# A nanobody against a pentapeptide repeat protein

The target is a pentapeptide repeat protein from Nocardia tenerifensis.

Target sequence: MDGTDLTSANLAGANLCHASLIGALLTGSNLAAADFTGADLSDADLTDAVIAGAHWGEIKYSVNTKWPSGFRPPVSR

Starting nanobody, numbered sequentially along the chain: QVQLVESGGGLAKPGGSLRLSCVATGTDFVIYVMGWYRQAPGKDRELVAEIFRDGTINYADSVKGRFTISRDDAKNAVYLQMSDLKSEDTAVYYCNILVFEEEDGESLLYEYWGQGTRVTVSS

Modelled complex:
């Protein structure tokens, strides 16, 4: 799903485990309770996404990944 | 590696002011979040204030309107102006940062903590 335009998509509760979301456009999407375990979010844009209750285990991301304002992603180590 | 140098703590009277400073030093890092946590005796460490790379600021409810966080990007520094201090503000204050560091072609996010600076508010 690299580079996929998912702007404003409803992905609440979605199973995105181990998904390749490199450069994906998730701006304004509903990701509430979505499971990103093992996903690669490098360069993805999650600006304004709803992320309450989402699972972030073992995710990969980059300095270019854009998070919703005020979000602390899990540290890499 | 990143190192944090904290300063500015000490003793204040109720209603007084203190300014905390924290400077991140090192090479090849990009700051994502800078901020302050505090831990009072017998309590868990709690967020006081933080400022994100995009300029977003969060404050604990207990300090809103009394504390102001700011940063100096050229110095990789964060400051906490504490005003109208109360006895409940007595704690050890810890600088906290999240930084990206490059390792083997990957950007990795690391968390660093200062050693803590004591703030005591008593009459």
């Amino acid at each position: 799903m690299d580079g996929t335009d998912l702007t404003s998509a409803n992905l609440a509760g979605a199973n995105l485990c181990h998904a390749s979301l490199i450069g994906a456009l998730l701006t304004g999407s509903n990701l509430a309770a979505a499971d990103f375990t093992g996903a690669d979010l490098s360069d993805a844009d999650l600006t304004d996404a709803v992320i309450a209750g989402a699972h972030w285990g073992e995710i990969k991301y980059s300095v270019n990944t854009k998070w919703p304002s005020g979000f602390r992603p899990p540290v890499s180590r | 590696q990143v190192q944090l140098v904290e300063s500015g703590g000490g003793l204040a009277k109720p209603g007084g002011s203190l300014r905390l400073s924290c400077v991140a030093t090192g090479t090849d890092f990009v700051i994502y979040v800078m901020g302050w946590y505090r831990q009072a005796p017998g309590k868990d460490r709690e967020l006081v204030a933080e400022i994100f790379r995009d300029g977003t600021i969060n404050y604990a409810d207990s300090v809103k309107g009394r504390f102001t966080i700011s940063r100096d990007d050229a110095k990789n520094a964060v400051y906490l102006q504490m005003s109208d201090l109360k006895s409940e503000d007595t704690a050890v204050y810890y600088c906290n940062i999240l930084v990206f560091e490059e390792e083997d072609g990957e950007s990795l996010l690391y968390e660093y903590w200062g050693q803590g600076t004591r703030v005591t508010v008593s009459s």

All structures and binding changes here come from a computer model judging predicted interfaces, and none is measured.

## CDR2 and the target's Ser69

Would D54N be expected to raise or lower binding, given that the binder's Asp54 hydrogen-bonds to the target's Ser69?

Lower it, most likely, so the starting design remains the baseline. The model cannot settle on a bound arrangement. Asparagine is similar in size but uncharged, which suggests that Ser69 prefers a carboxylate partner.

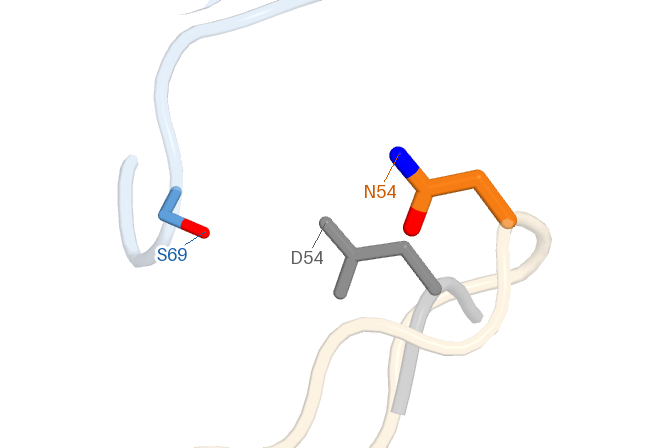
D54N beside the target's Ser69, with the old side chain gray, the new one orange and target residues blue. Each close-up shows one of several predicted models, with close polar atoms joined by dashes; the description keeps to bonds found in a majority of the models.

## CDR3 and the target's loops

How does Y110L affect affinity, when Tyr110 in CDR3 only grazes the target's Val75 and Arg77?

Predicted affinity increases, and this becomes the baseline. Leu110 rests against Arg77, which also gains a salt bridge from the binder's Glu103. The binder's Glu106 loses its bridge to Lys60, and Ser107 stops leaning on the target's Ser62 and Val63. Leucine may fit arginine's hydrocarbon stem better than the ring does.

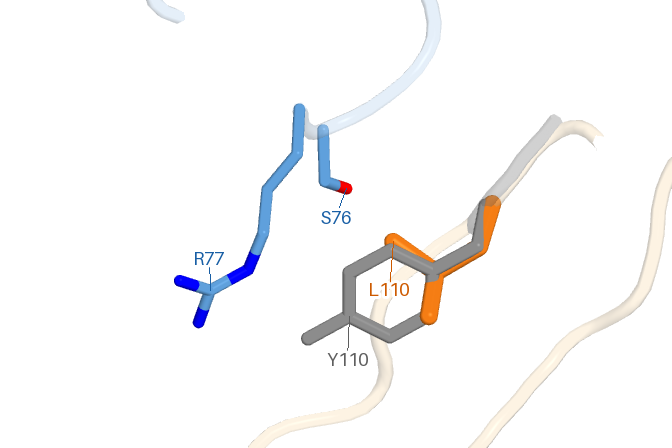
Y110L with the target's Ser76 and Arg77.

How does F100Y+L108I alter the interaction? In CDR3, Phe100 lies against the target's Tyr61, Ser62 and Val63, and Leu108 against its Ser76.

The modelled interaction is enhanced, and both swaps join the baseline. Each keeps its partners, and Tyr100 adds a hydrogen bond to the target's Trp67. The binder's Glu106 regains Lys60 and Ser107 regains Ser62, while Val33 leaves the target's Arg72. The new hydroxyl is a plausible cause, though neither swap is tried alone.

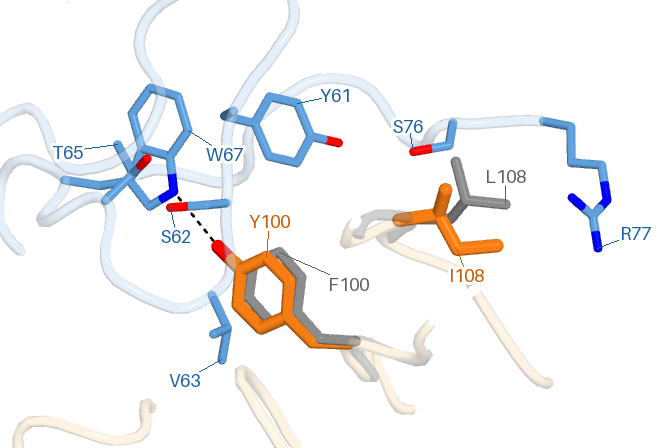
F100Y+L108I near the target's Tyr61, Val63, Trp67 and Ser76.

What is the binding outcome of E106M+L110M, where Glu106 forms a salt bridge with the target's Lys60 and Leu110 rests on its Arg77?

A predicted reduction, so both are dropped. Met106 finds no lasting partner, Met110 stays on Arg77, and the binder's Leu109 gains a backbone hydrogen bond to the target's Tyr61. Losing the charge pair may hurt, but Y110L came out ahead despite that loss, so the more flexible Met110 could share the blame.

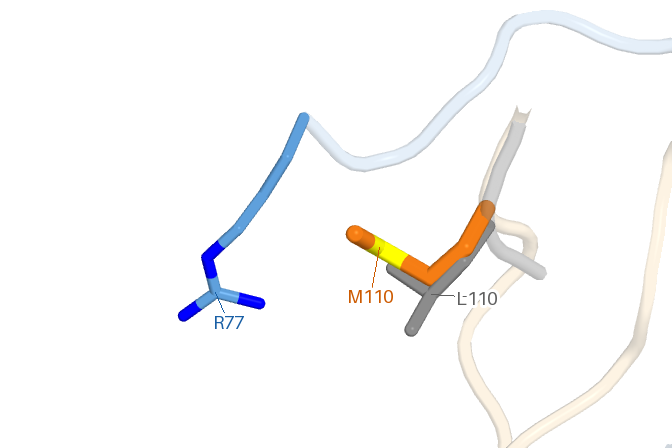
L110M beside the target's Arg77.

What would you expect from L109I? Leu109 in CDR3 nestles against the target's Tyr61 and Pro73, and its backbone hydrogen-bonds to Ser76.

Expect much weaker binding, and no change of baseline. Ile109 keeps those partners, adding contact with Val75 and a backbone bond to Tyr61, while the binder's Ser107 loses a hydrogen bond to the backbone of the target's Val63. The contacts hardly explain so large a drop. Perhaps branching next to the backbone strains this stretch.

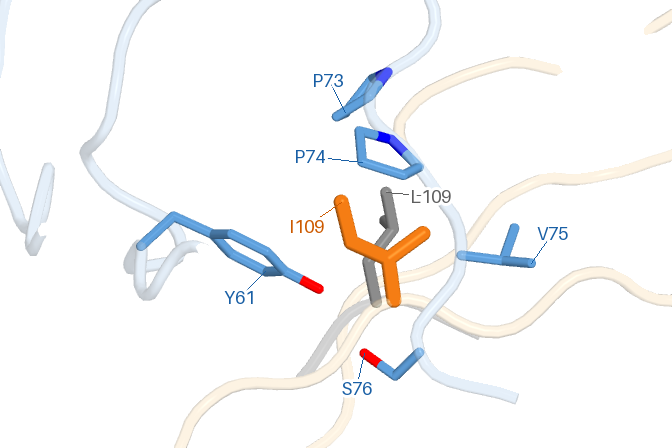
L109I among the target's Tyr61, Pro73, Val75 and Ser76.

## Around the target's Arg72 and Val63

Is E50Y+S107F a neutral change? Glu50 in CDR2 forms a salt bridge with the target's Arg72, while Ser107 in CDR3 touches its Ser62 and hydrogen-bonds to its Val63 backbone.

No, it is predicted to be very detrimental, and is set aside. No reliable complex emerges. Tyr50 removes a negative charge beside Arg72, a likely cost, but this trial cannot separate that from the bulk of Phe107.

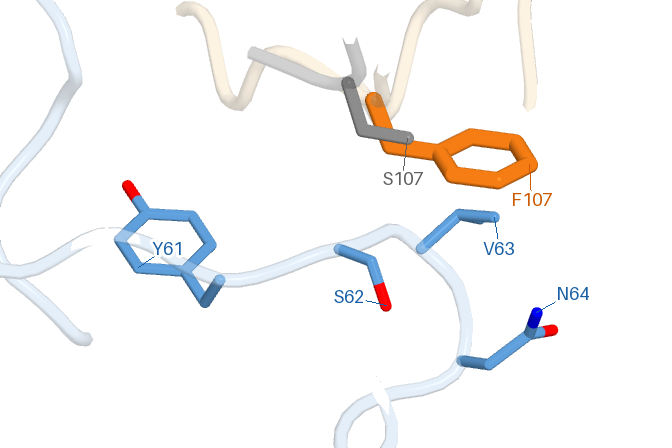
S107F near the target's Ser62 and Val63, with the variant laid onto the baseline's pose.

Would S107W, replacing that same contact with the target's Ser62 and hydrogen bond to Val63, be expected to raise or lower binding?

Neither; binding would likely be about the same, and the baseline keeps serine. Trp107 lies against both residues without the hydrogen bond, and the binder's Leu109 gains a backbone bond to the target's Tyr61. There seems to be room for a ring here, which points to E50Y as the likelier problem in the previous trial.

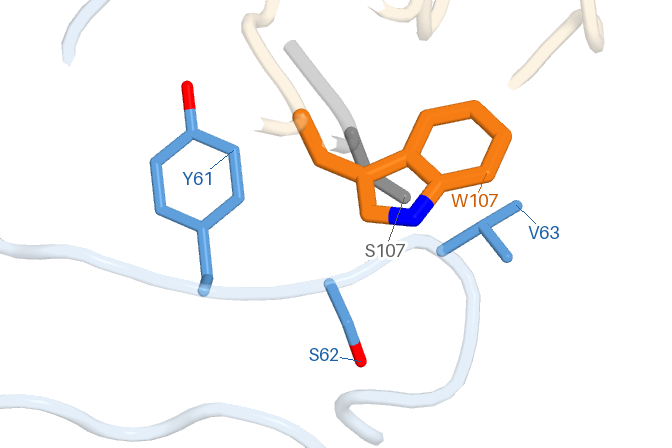
S107W with the target's Tyr61, Ser62 and Val63.

## CDR1 and CDR3 near the target's Pro73

What does Y32D+L109I do to affinity? Tyr32 in CDR1 lies against the target's Trp67 and Pro73 and hydrogen-bonds to its Phe71 backbone, while Leu109 contacts its Tyr61, Pro73 and Ser76.

Predicted affinity decreases sharply, and neither swap is kept. The model can no longer place the binder with confidence. L109I is already costly alone, and a short, charged aspartate probably adds to the harm by uncovering a nonpolar patch.

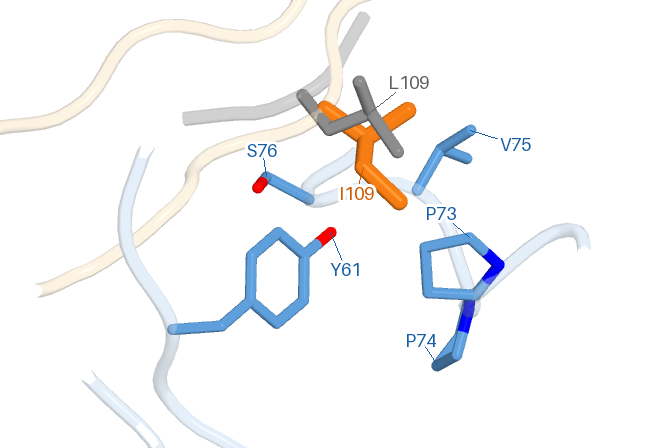
L109I near the target's Tyr61, Pro73 and Ser76, with the variant laid onto the baseline's pose.

How does Y32F+E111Y alter the interaction, given Tyr32's hold on the target's Trp67, Phe71 and Pro73, and the salt bridge from Glu111 in CDR3 to its Arg72?

The computed interaction is greatly diminished, and the baseline stands. The binding geometry becomes uncertain. Phe32 keeps the ring but lacks the hydrogen-bonding hydroxyl, and Tyr111 lacks the charge that suits Arg72. Either loss could be responsible.

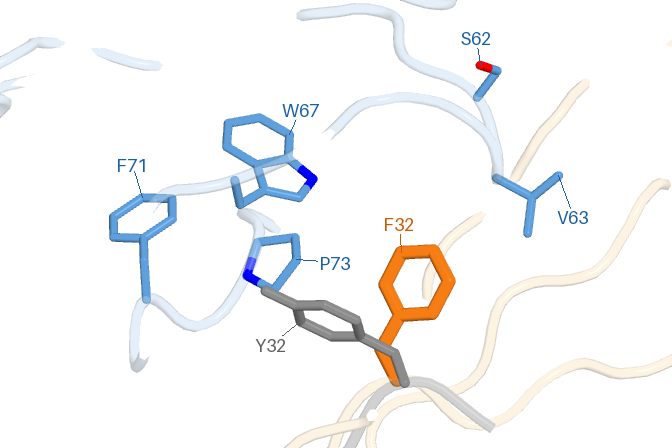
Y32F near the target's Trp67, Phe71 and Pro73.

## CDR2 and CDR3 along the target's tail

What is the binding outcome of N58H+I108Y, where Asn58 in CDR2 just brushes the target's Gly70 and Ile108 sits against its Ser76?

A predicted reduction, so the pair is discarded. His58 now rests on Gly70 and Tyr108 stays on Ser76. These contacts do not explain the decline, though such small target residues may offer a ring little surface.

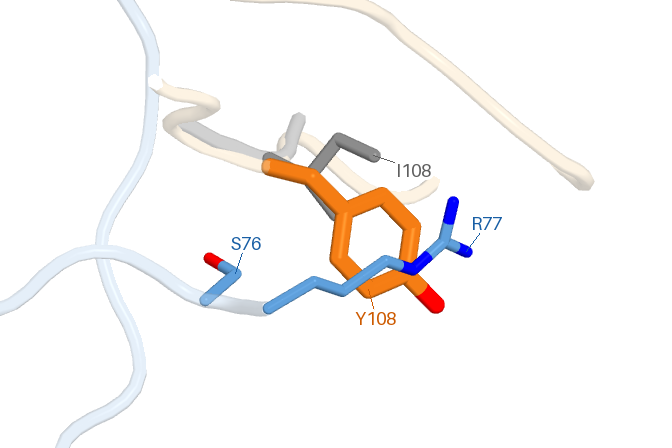
I108Y with the target's Ser76 and Arg77.

What would you expect from T56P+L110H, with Thr56 in CDR2 touching the target's Ser69 and Leu110 its Arg77?

Expect far weaker binding; the baseline is unchanged. Pro56 still touches Ser69, but the binder's Asp54 loses its hydrogen bond there. His110 shifts to the target's Ser76, and the binder's Glu103 loses its bridge to Arg77. Leu109 trades a backbone bond to Ser76 for one to the target's Tyr61. Proline may distort the CDR2 turn while histidine unsettles the Arg77 contacts.

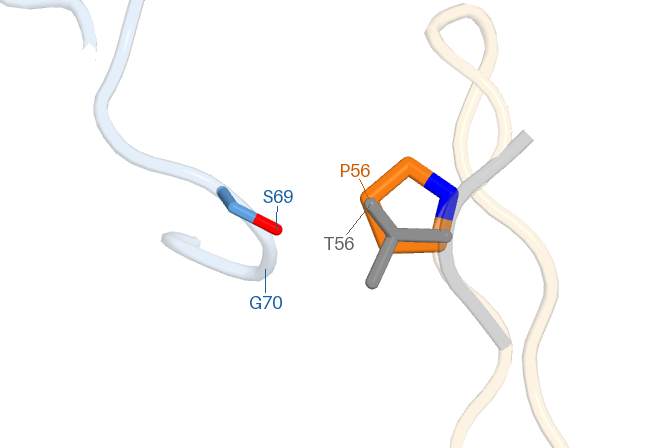
T56P beside the target's Ser69 and Gly70.

Is L98V+S107T neutral for binding? In CDR3, Leu98 leans on the target's Arg72, while Ser107 touches its Ser62 and hydrogen-bonds to its Val63 backbone.

No, it is predicted to be beneficial, and becomes the baseline. Val98 meets the target's Val75 instead, and Thr107 lies against Tyr61 and Ser62 without the hydrogen bond. The binder's Val33 returns to Arg72, Leu109 gains Val75 and a backbone bond to Tyr61, and Tyr100 leaves Ser62. The shorter valine may let CDR3 settle around Val75, but the swaps' shares cannot be separated.

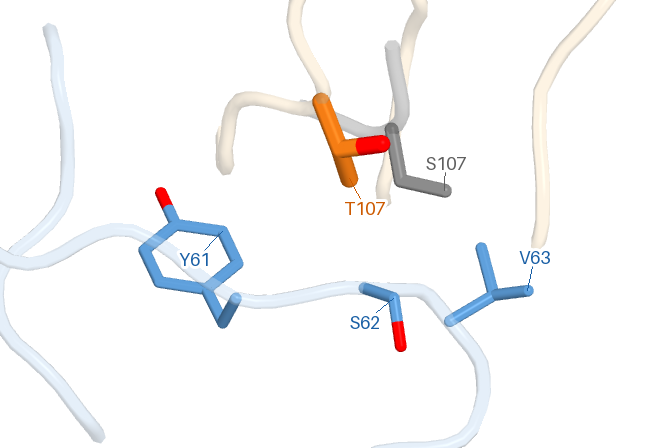
S107T with the target's Tyr61, Ser62 and Val63.

Would F52L be expected to raise or lower binding, given that Phe52 in CDR2 spans the target's Gly70, Phe71 and Arg72?

Lower it a great deal, most likely, so phenylalanine stays. Leu52 reaches only Gly70. The binder's Asp54 also loses the target's Ser69, and Val98 and Glu111 both leave its Val75. The broad, flat ring appears to seat this loop and thereby support contacts farther away.

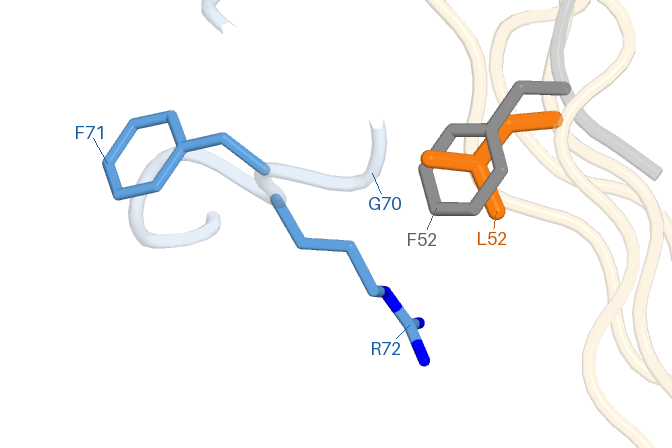
F52L with the target's Gly70, Phe71 and Arg72.

How does V98K+I108L affect affinity, when Val98 contacts the target's Val75 and Ile108 its Ser76?

Predicted affinity falls steeply, and both swaps are left behind. No dependable binding mode is found. Leu108 is simply the starting residue, so suspicion falls on Lys98, which brings a positive charge to a nonpolar contact near the target's Arg72.

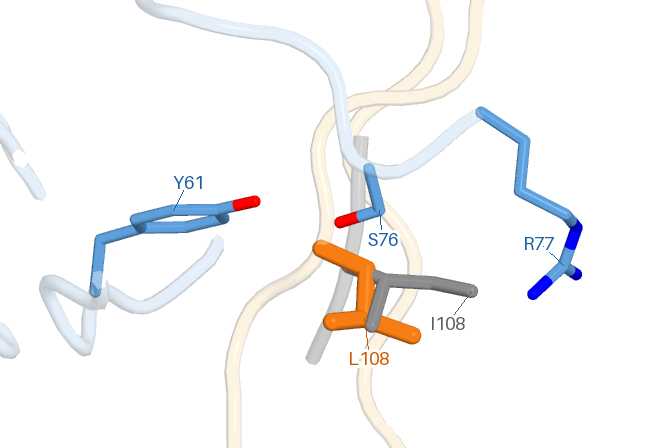
I108L near the target's Tyr61, Ser76 and Arg77, with the variant laid onto the baseline's pose.

## The binder's hydrogen-bonding positions

How does N96H+L109Y alter the interaction? Asn96 in CDR3 hydrogen-bonds to the target's Arg72, while Leu109 sits among its Tyr61, Pro73 and Val75, with backbone bonds to Tyr61 and Ser76.

The modelled interaction is much diminished, and the baseline holds. The model is unsure how this variant docks. Both swaps put rings in place of smaller side chains, so crowding at either site is plausible.

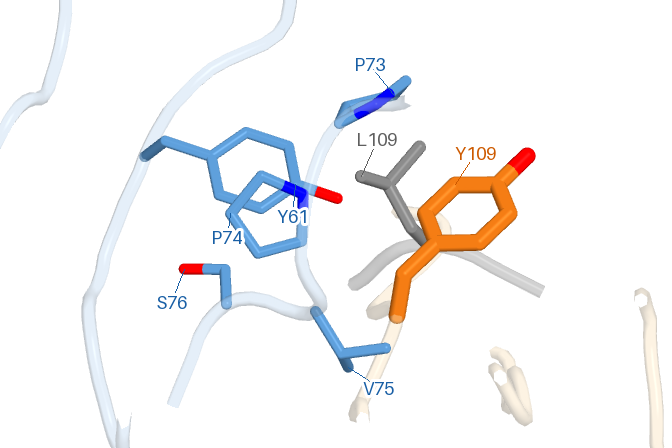
L109Y among the target's Tyr61, Pro73, Val75 and Ser76.

What is the binding outcome of D54S+Y100K, where Asp54 hydrogen-bonds to the target's Ser69, and Tyr100 covers its Tyr61 and Val63 and bonds to its Trp67?

A large predicted reduction, so neither is adopted. The complex cannot be modelled convincingly. Serine, like asparagine earlier, removes the charge at 54, while lysine replaces an aromatic surface with a flexible, charged chain. Both may contribute.

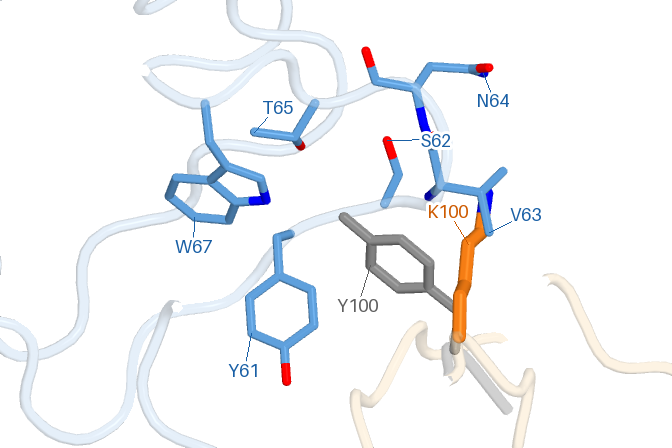
Y100K near the target's Tyr61, Val63 and Trp67, with the variant laid onto the baseline's pose.

What would you expect from N96G, given Asn96's hydrogen bond to the target's Arg72?

Expect weaker binding, so asparagine stays. Gly96 makes no stable contact. The binder's framework residue Tyr37 picks up a hydrogen bond to Arg72, but Glu111 loses its salt bridge there. Asn96 probably helps orient the arginine toward its other partners.

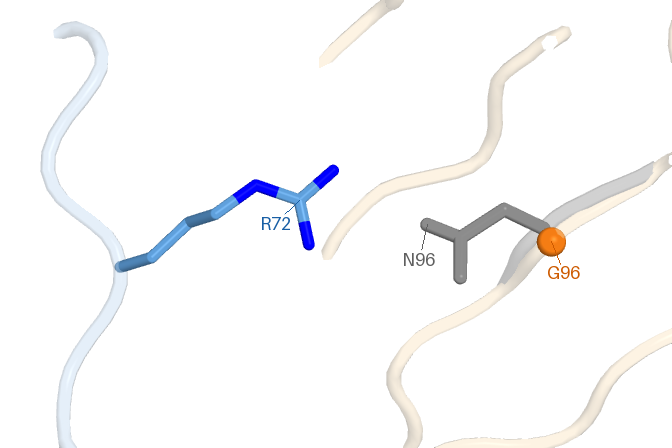
N96G beside the target's Arg72.

## What the target wants

The best design carries L98V+F100Y+S107T+L108I+Y110L. Its interface is modelled with confidence, and it is predicted to bind far better than the start.

Final sequence: QVQLVESGGGLAKPGGSLRLSCVATGTDFVIYVMGWYRQAPGKDRELVAEIFRDGTINYADSVKGRFTISRDDAKNAVYLQMSDLKSEDTAVYYCNIVVYEEEDGETILLEYWGQGTRVTVSS

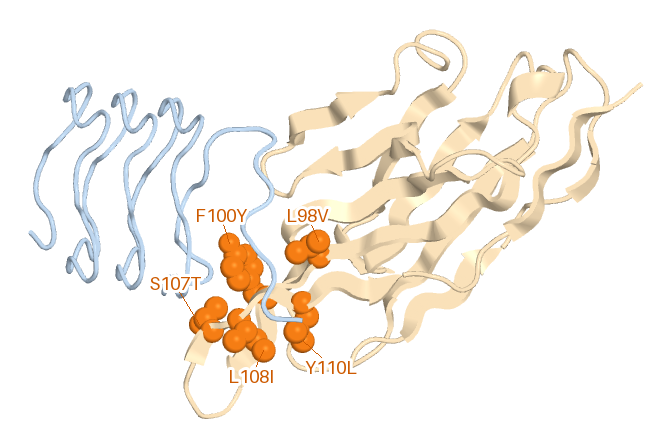
The whole final complex, with the target pale blue, the binder pale orange and side chains that differ from the start as orange spheres.

The predictions favor surrounding the target's Arg72 with acidic and polar partners, namely the binder's Glu50, Glu111 and Asn96, alongside the flat ring of Phe52. They also favor Asp54 facing the target's Ser69, and tyrosines at binder positions 32 and 100, which combine nonpolar contact around Trp67 with hydrogen bonding.

Along the target's Val75 to Arg77, the model prefers modest aliphatic side chains: the binder's Val98, Ile108, Leu109 and Leu110, with Glu103 pairing with Arg77. Position 107 seems permissive, while 109 does not tolerate even isoleucine.

The single swaps argue against removing the charge at 54, the ring at 52 or the side chain at 96. The paired swaps suggest, less firmly, keeping both glutamates at Arg72 and avoiding charges at 32, 98 and 100, proline at 56 and rings at 96, 108 and 109.